Side-chain swaps in a nanobody against fatty-acyl-CoA synthase

The nanobody covered a patch near the C-terminal end of the target sequence, made up of a short helix, the neighbouring strands and loops, and the tail of the chain. The target was a fatty-acyl-CoA synthase from the Terrabacteria group, possibly a single domain of it. All structures and outcomes here were computed predictions, and none was measured at the bench.

Target sequence: MIITGGENVYSPEVERVLAEHPDVADVAVIGVPDDRWGESVKAVVQPVDGHSLDPDDLVAYARRRLAGYKVPRSIDVVAEMPRNATGKILKKVLRHPYWPDRAI

Starting nanobody: QVQLVESGGGLVQPGGSLRLSCAASGFNPATLIVMGMGWFRQAPGQGLEAVAAILIIIPGTYYADSVKGRFTISRDNSKNTLYLQMNSLRAEDTAVYYCAAKVFDIDEEGKVTTYWGQGTLVTVSS

Computed backbone of the complex, before any changes:
Amino acid sequence: MIITGGENVYSPEVERVLAEHPDVADVAVIGVPDDRWGESVKAVVQPVDGHSLDPDDLVAYARRRLAGYKVPRSIDVVAEMPRNATGKILKKVLRHPYWPDRAI
Amino acid sequence: QVQLVESGGGLVQPGGSLRLSCAASGFNPATLIVMGMGWFRQAPGQGLEAVAAILIIIPGTYYADSVKGRFTISRDNSKNTLYLQMNSLRAEDTAVYYCAAKVFDIDEEGKVTTYWGQGTLVTVSS
């Protein structure tokens, strides 16, 4: 569960909506640190092979189907979703802070 | 086993340039995910400072304020090599430079391990 601006966002709800987009092969919805909101909703998406994915179009798609605070504030595009042997998306990998933000 | 080997250090005059390389080997893509790679440095009597990093899964780059505009990090995926192009070098850039990789182990409950190279010395002096 993601808490953004004091609101609760259930990531599977957002994932289900985004997964229906014709250019989306795979999606993971995560919370990331945000100076304005405490935590912001981020969608990490893998495009269907041979398709392009416009982040603005995906946001517009989500806005038509979700309450405003549930709409991702940012979209990251990945070539391949990181998974374990059982096929589960490794959200820890996607959430891990940018390398330089950590001490040794 | 994961290994990182730095090269390209040496003696250079202020204003000069050097290119550091870090050859990475021993990654098994079936069990390990490289989340990011970067360069750290340690000057004599100083702590370890993050210099630059490249994020691999969600692409991105980071630079310390002290090196922005002078250093460029890059990666050659076909050779598993990380580079640091260092331009407009200054005396305060003198340090041992270390390559590091942050690696997620798929099988060990998502254990994150940082692997380090042995370091390469950069000396900026007249």
């Amino acid at each position: 569960m993601i808490i953004t601006g004091g609101e609760n966002v259930y990531s599977p709800e957002v994932e289900r909506v985004l997964a229906e987009h014709p250019d989306v092969a795979d999606v993971a919805v995560i919370g990331v640190p945000d100076d304005r909101w405490g935590e912001s909703v981020k969608a990490v998406v893998q495009p269907v092979d041979g398709h392009s994915l416009d982040p603005d179009d995906l946001v517009a798609y989500a806005r038509r189907r979700l309450a405003g605070y549930k709409v991702p504030r940012s979209i990251d595009v990945v070539a391949e979703m990181p998974r374990n042997a059982t096929g589960k998306i490794l959200k820890k990998v996607l959430r891990h802070p940018y390398w330089p933000d950590r001490a040794i | 086993q994961v290994q990182l080997v730095e090269s390209g250090g040496g003696l250079v005059q202020p204003g000069g340039s050097l290119r550091l390389s870090c050859a990475a080997s021993g990654f098994n893509p079936a069990t390990l995910i490289v989340m990011g790679m970067g360069w750290f440095r340690q000057a004599p009597g100083q702590g370890l400072e993050a210099v630059a990093a490249i994020l691999i899964i969600i692409p991105g780059t980071y630079y310390a304020d002290s090196v922005k505009g002078r250093f460029t990090i890059s990666r050659d995926n076909s050779k598993n090599t990380l580079y640091l192009q260092m331009n407009s070098l200054r005396a305060e850039d003198t340090a041992v430079y270390y390559c590091a990789a942050k690696v997620f182990d798929i099988d060990e409950e998502g254990k994150v391990t940082t692997y380090w190279g042995q370091g390469t010395l950069v000396t900026v002096s007249s």

Residues were numbered sequentially along each chain, without an antibody numbering scheme. In each round a script made one swap in the running best, which at first was the starting nanobody. Only swaps that improved the prediction were carried forward.

Round 1 made M35L in CDR1, where the methionine lay against target Val93 and His96. The predicted hold on the target was neither tighter nor looser. Leucine kept both contacts and seemed an adequate hydrophobic stand-in, although binder Lys102 lost touch with target His96.

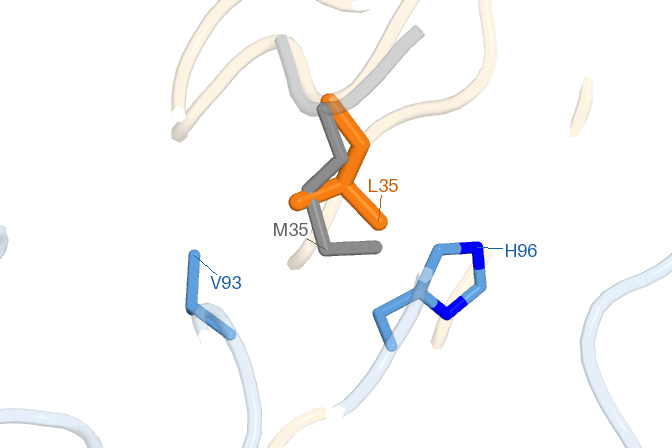
M35L beside target Val93 and His96, with the old side chain gray, the new one orange and target residues blue. The close-ups each come from a single predicted structure, whose polar contacts are dashed; the description keeps to bonds found in a majority of the models.

Round 2 made A101V in CDR3, where the alanine had no steady contact with the target. Predicted affinity stayed about flat. Valine found no steady partner either, and binder Ile58 lost its contact with target Leu94 at no evident cost.

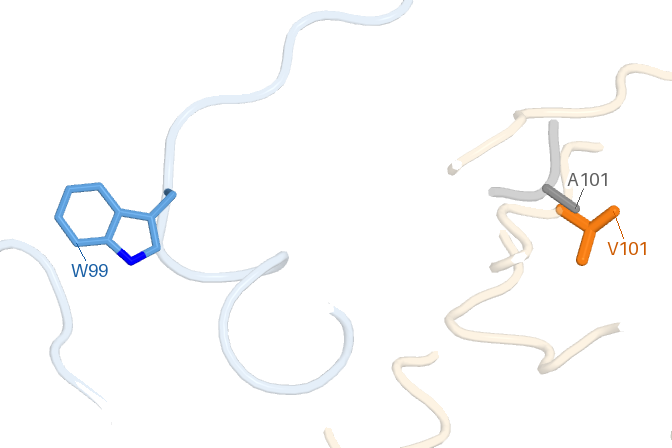
A101V, shown with target Trp99.

Round 3 made F104Y in CDR3, where the phenylalanine rested on target Lys92 and Val93. The swap had a roughly neutral influence on modelled binding. Tyrosine kept these contacts and also reached target Leu90, which suggested that the shared ring did the work and the hydroxyl added little.

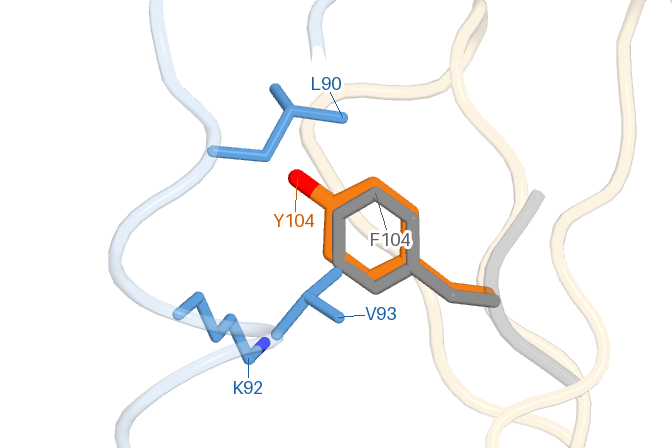
F104Y with target Leu90, Lys92 and Val93.

Round 4 made I58H in CDR2, where the isoleucine touched target Asp76 and Leu94. The predicted hold tightened, and the swap was kept. In a shifted pose, histidine hydrogen-bonded to target Asp76, Tyr98 and the Leu94 backbone, and lay against Pro97. Binder Leu55 met target Pro97 and binder Pro59 met target Asp76, while binder Ile57 left target Val93. The imidazole probably satisfied polar groups that isoleucine could only cover.

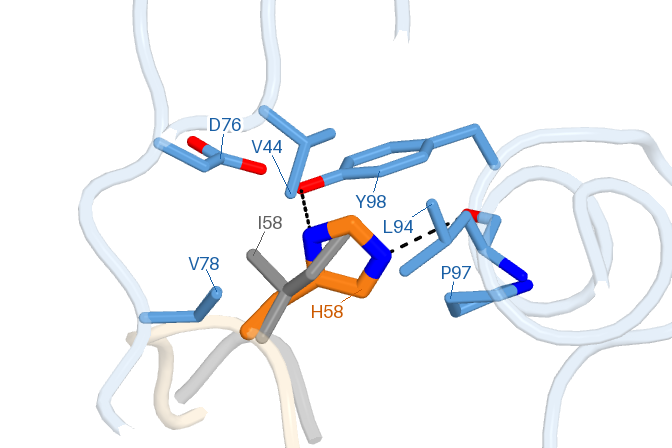
I58H among target Val44, Asp76, Leu94, Pro97 and Tyr98.

Round 5 made L55V in CDR2, at the leucine now resting on target Pro97. Predicted affinity fell sharply. The model could not place the binder reliably, so no contacts could be read. The shorter valine may have been unable to reach the proline ring.

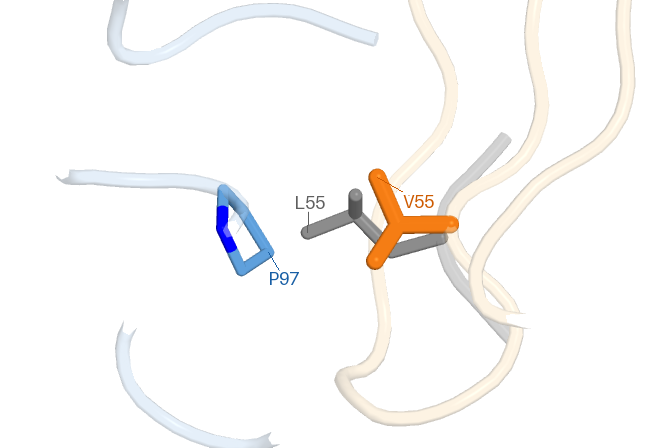
L55V with target Pro97.

Round 6 made P59S in CDR2, where the proline sat against target Asp76. The swap disfavored predicted binding. Serine made no steady contact and binder Leu55 came off target Pro97, although binder Gly110 gained a backbone hydrogen bond to target Lys92. Proline's rigidity had perhaps helped hold the loop in shape.

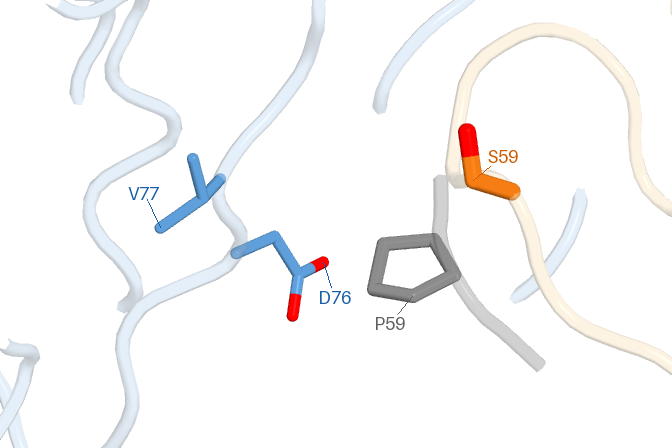
P59S with target Asp76 and Val77.

Round 7 made K102E in CDR3, where the lysine by then touched target Ile104. The modelled hold grew tighter, and the swap joined I58H in the running best. Glutamate hydrogen-bonded to target His96 and to the backbone of target Ala103 and Ile104, lying against all three and Arg102. Binder Gly110 also gained a backbone hydrogen bond to target Lys92. A carboxylate can accept hydrogen bonds from backbone amides, as lysine's amine cannot, and its charge probably suited the nearby arginine.

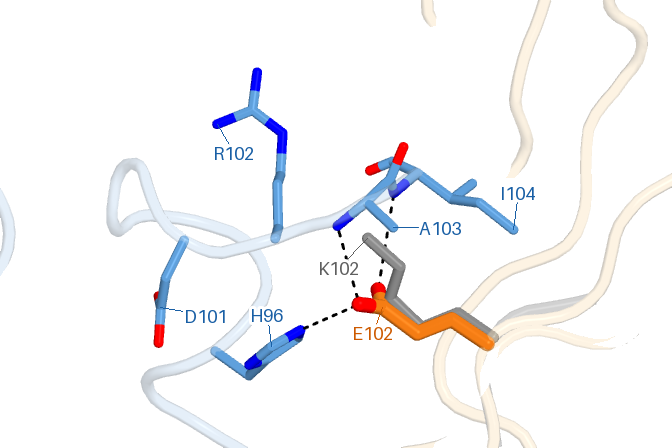
K102E with target His96 and the tail from Asp101 to Ile104.

Round 8 made A101T, at an alanine that now just grazed target Ile104. Predicted affinity went down. Threonine made the same faint contact, while binder Ile57 regained target Val93 and binder Leu55 lost target Pro97. The cost seemed indirect, arising from rearranged neighbours.

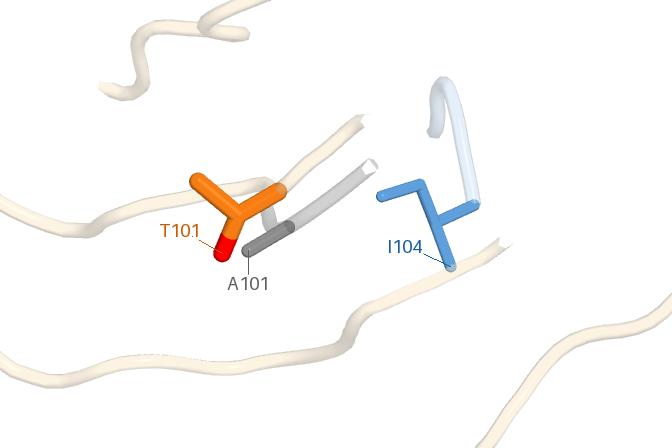
A101T with target Ile104.

Round 9 made I33Y in CDR1, where the isoleucine leaned on target Val93. The swap strongly disfavored computed binding. Tyrosine kept that contact and added target Pro82, so the contacts did not explain the drop. The ring may have been too bulky to sit comfortably.

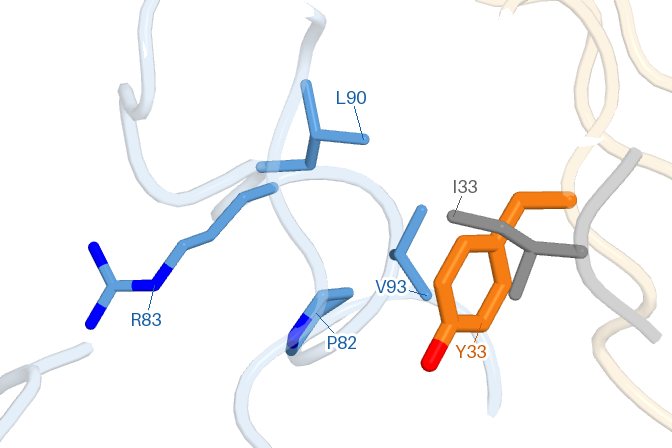
I33Y with target Pro82, Arg83, Leu90 and Val93.

Round 10 made I57M in CDR2, where the isoleucine lay on target Pro82. The predicted hold became much looser. Methionine still touched that proline, but binder His58 lost a contact with target Val44. A flexible chain may have braced the loop less well, though so small a contact change hardly accounted for the loss.

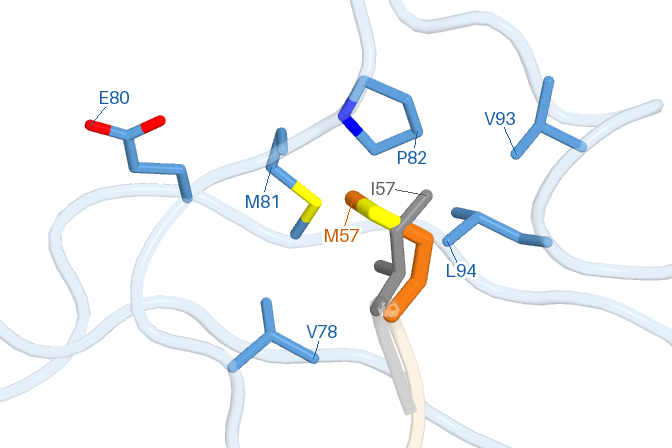
I57M with target Val78, Pro82, Val93 and Leu94.

Round 11 made F104Q, at a ring that now spanned target Leu90, Lys92 and Val93. Computed affinity dropped steeply. No dependable pose emerged. Polar glutamine was probably a poor cover for a patch of aliphatic side chains and the hydrocarbon stem of a lysine.

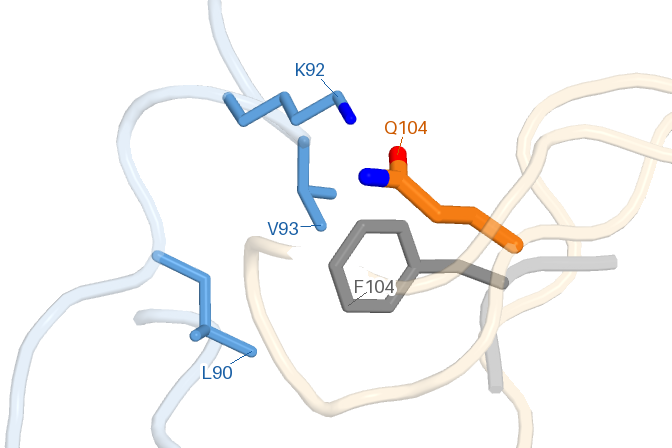
F104Q with target Leu90, Lys92 and Val93.

Round 12 made A101I, again at the alanine that brushed target Ile104. The swap weighed heavily against predicted binding. The isoleucine likewise only brushed that residue, while binder Leu55 moved from target Pro97 to target Ile104, binder Glu102 lost target Arg102, and binder Ile57 picked up target Val93. Added bulk seemed to displace neighbours in this arrangement. Valine had been tolerated, but before I58H and K102E reshaped the interface.

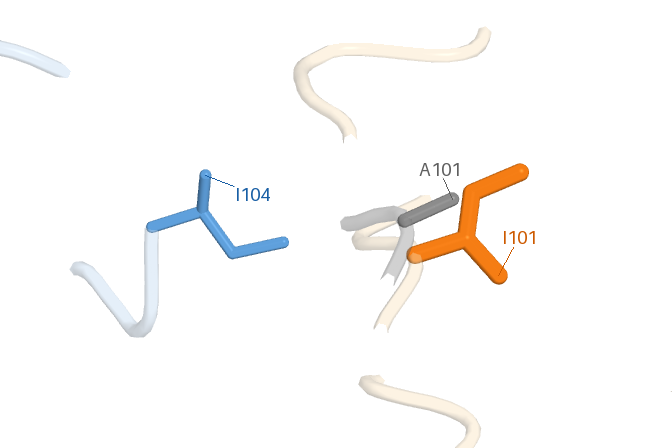
A101I with target Ile104.

Round 13 made I33F, replacing the isoleucine on target Val93. The modelled hold loosened greatly. Phenylalanine left that valine for target Pro82, Arg83 and Leu90. Since both aromatic swaps fared badly, size or shape looked a likelier cause than tyrosine's hydroxyl.

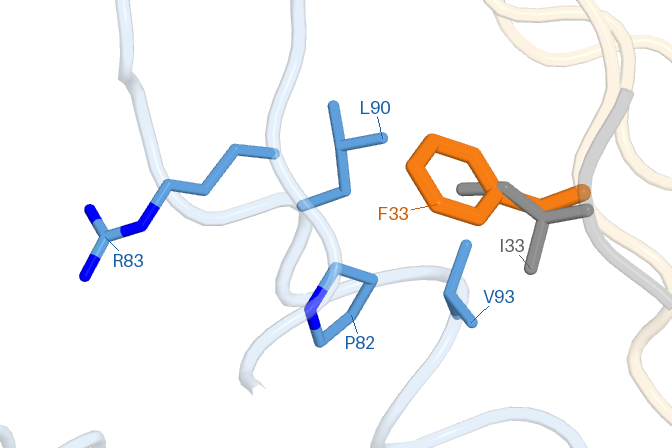
I33F with target Pro82, Arg83, Leu90 and Val93.

Round 14 made M35F, at the methionine against target Val93 and His96. Predicted affinity was far lower. The model settled on no trustworthy pose, possibly because a rigid ring could not fit against the helix where methionine and leucine had.

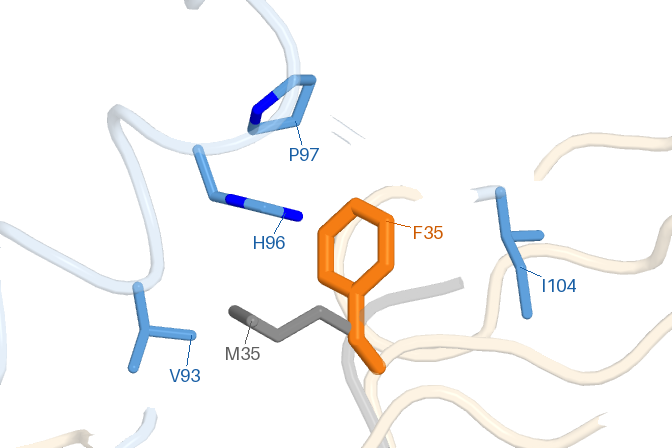
M35F with target Val93, His96, Pro97 and Ile104.

Round 15 made L55D, at the leucine on target Pro97. The swap was strongly unfavorable to modelled binding, and the binder's placement became uncertain. Aspartate was charged and, like valine, offered less hydrocarbon reach, so leucine's long nonpolar side chain appeared to matter.

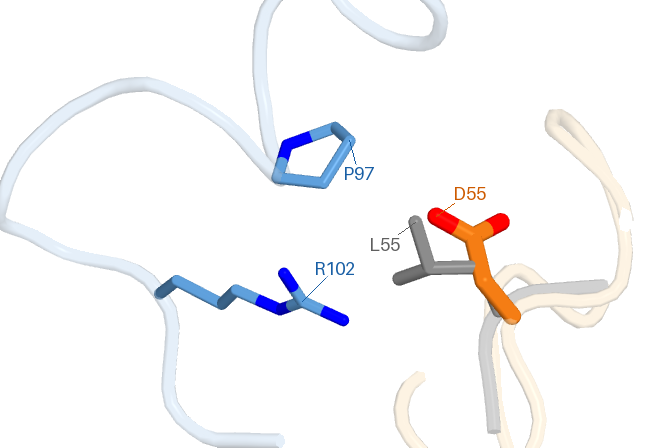
L55D with target Pro97 and Arg102.

Round 16 made I33E, at the isoleucine touching target Val93. The predicted hold was far looser. Glutamate had no steady partner and the pose shifted, bringing binder Phe40, Ala53 and Glu102 onto target Trp99. Binder Leu55 and His58 lost target Pro97, and binder Glu102 no longer lay against target His96. The hydrophobic patch probably could not accommodate a charge.

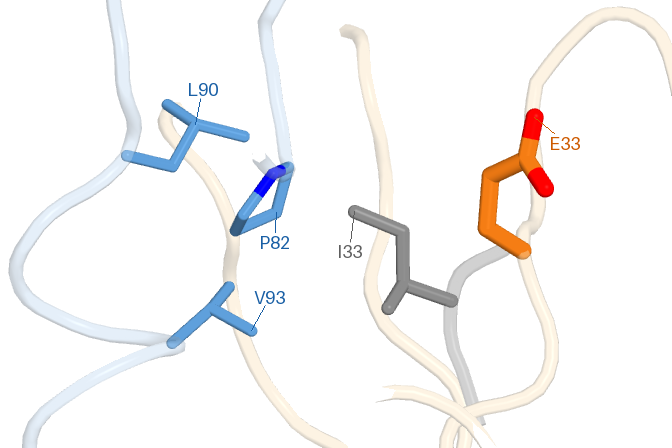
I33E with target Pro82, Leu90 and Val93.

Round 17 made F104W, at the phenylalanine covering target Leu90, Lys92 and Val93. Computed affinity fell a long way, and there was no reliable pose to inspect. Taken with tyrosine and glutamine, this suggested a site suited to a single aromatic ring and too tight for an indole.

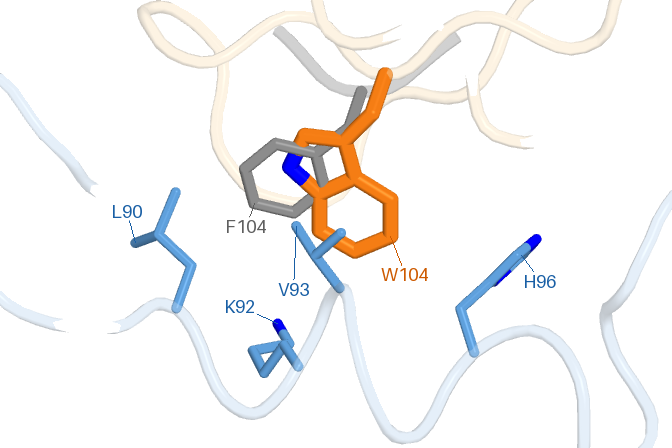
F104W with target Leu90, Lys92, Val93 and His96.

Round 18 made M35I, at the methionine lying on target Val93 and His96. The swap favored predicted binding and was kept. Isoleucine stayed on target His96 and traded Val93 for Pro97. Because leucine had been neutral, the gain plausibly came from shape, with branching near the backbone fitting this turn of the helix.

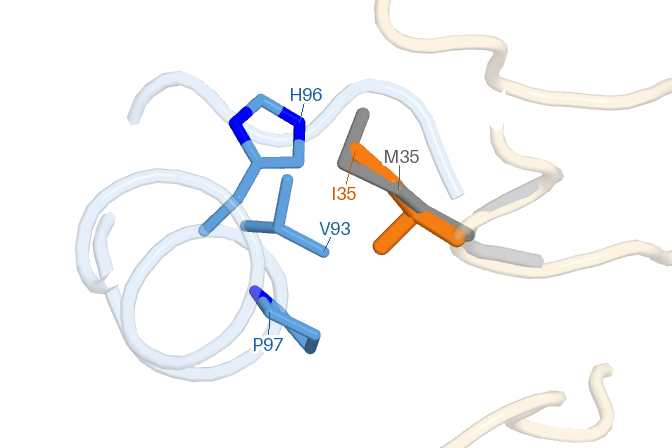
M35I with target Val93, His96 and Pro97.

The best design overall carried M35I, I58H and K102E. Its predicted binding was far better than that of the start, and its interface was modelled with confidence.

Final nanobody: QVQLVESGGGLVQPGGSLRLSCAASGFNPATLIVIGMGWFRQAPGQGLEAVAAILIIHPGTYYADSVKGRFTISRDNSKNTLYLQMNSLRAEDTAVYYCAAEVFDIDEEGKVTTYWGQGTLVTVSS

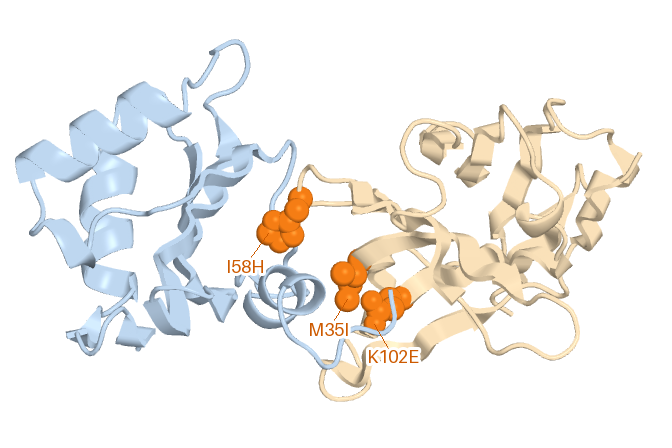
The final complex, with the target pale blue, the binder pale orange and the side chains changed by M35I, I58H and K102E as orange spheres.

The predictions favored a closely fitted hydrophobic centre over the target helix. On the binder this meant Ile33 against target Pro82 and Val93, Ile35 against target His96 and Pro97, Leu55 on target Pro97, and Ile57 against target Val78 and Pro82. Binder position 104 called for a single aromatic ring over target Leu90, Lys92 and Val93, with tyrosine about as good as phenylalanine when tried.

They also favored two polar anchors flanking that centre. In the final model, binder His58 hydrogen-bonded to target Asp76 and the Leu94 backbone, with binder Pro59 alongside. Binder Glu102 hydrogen-bonded to target His96 and the backbone of the target's tail.

The binder choices that the predictions disfavored were aromatic rings at 33 or 35, acids at 33 or 55, valine at 55, methionine at 57, serine at 59, and glutamine or tryptophan at 104. With both anchors in place, position 101 did best as alanine, even though it scarcely met the target.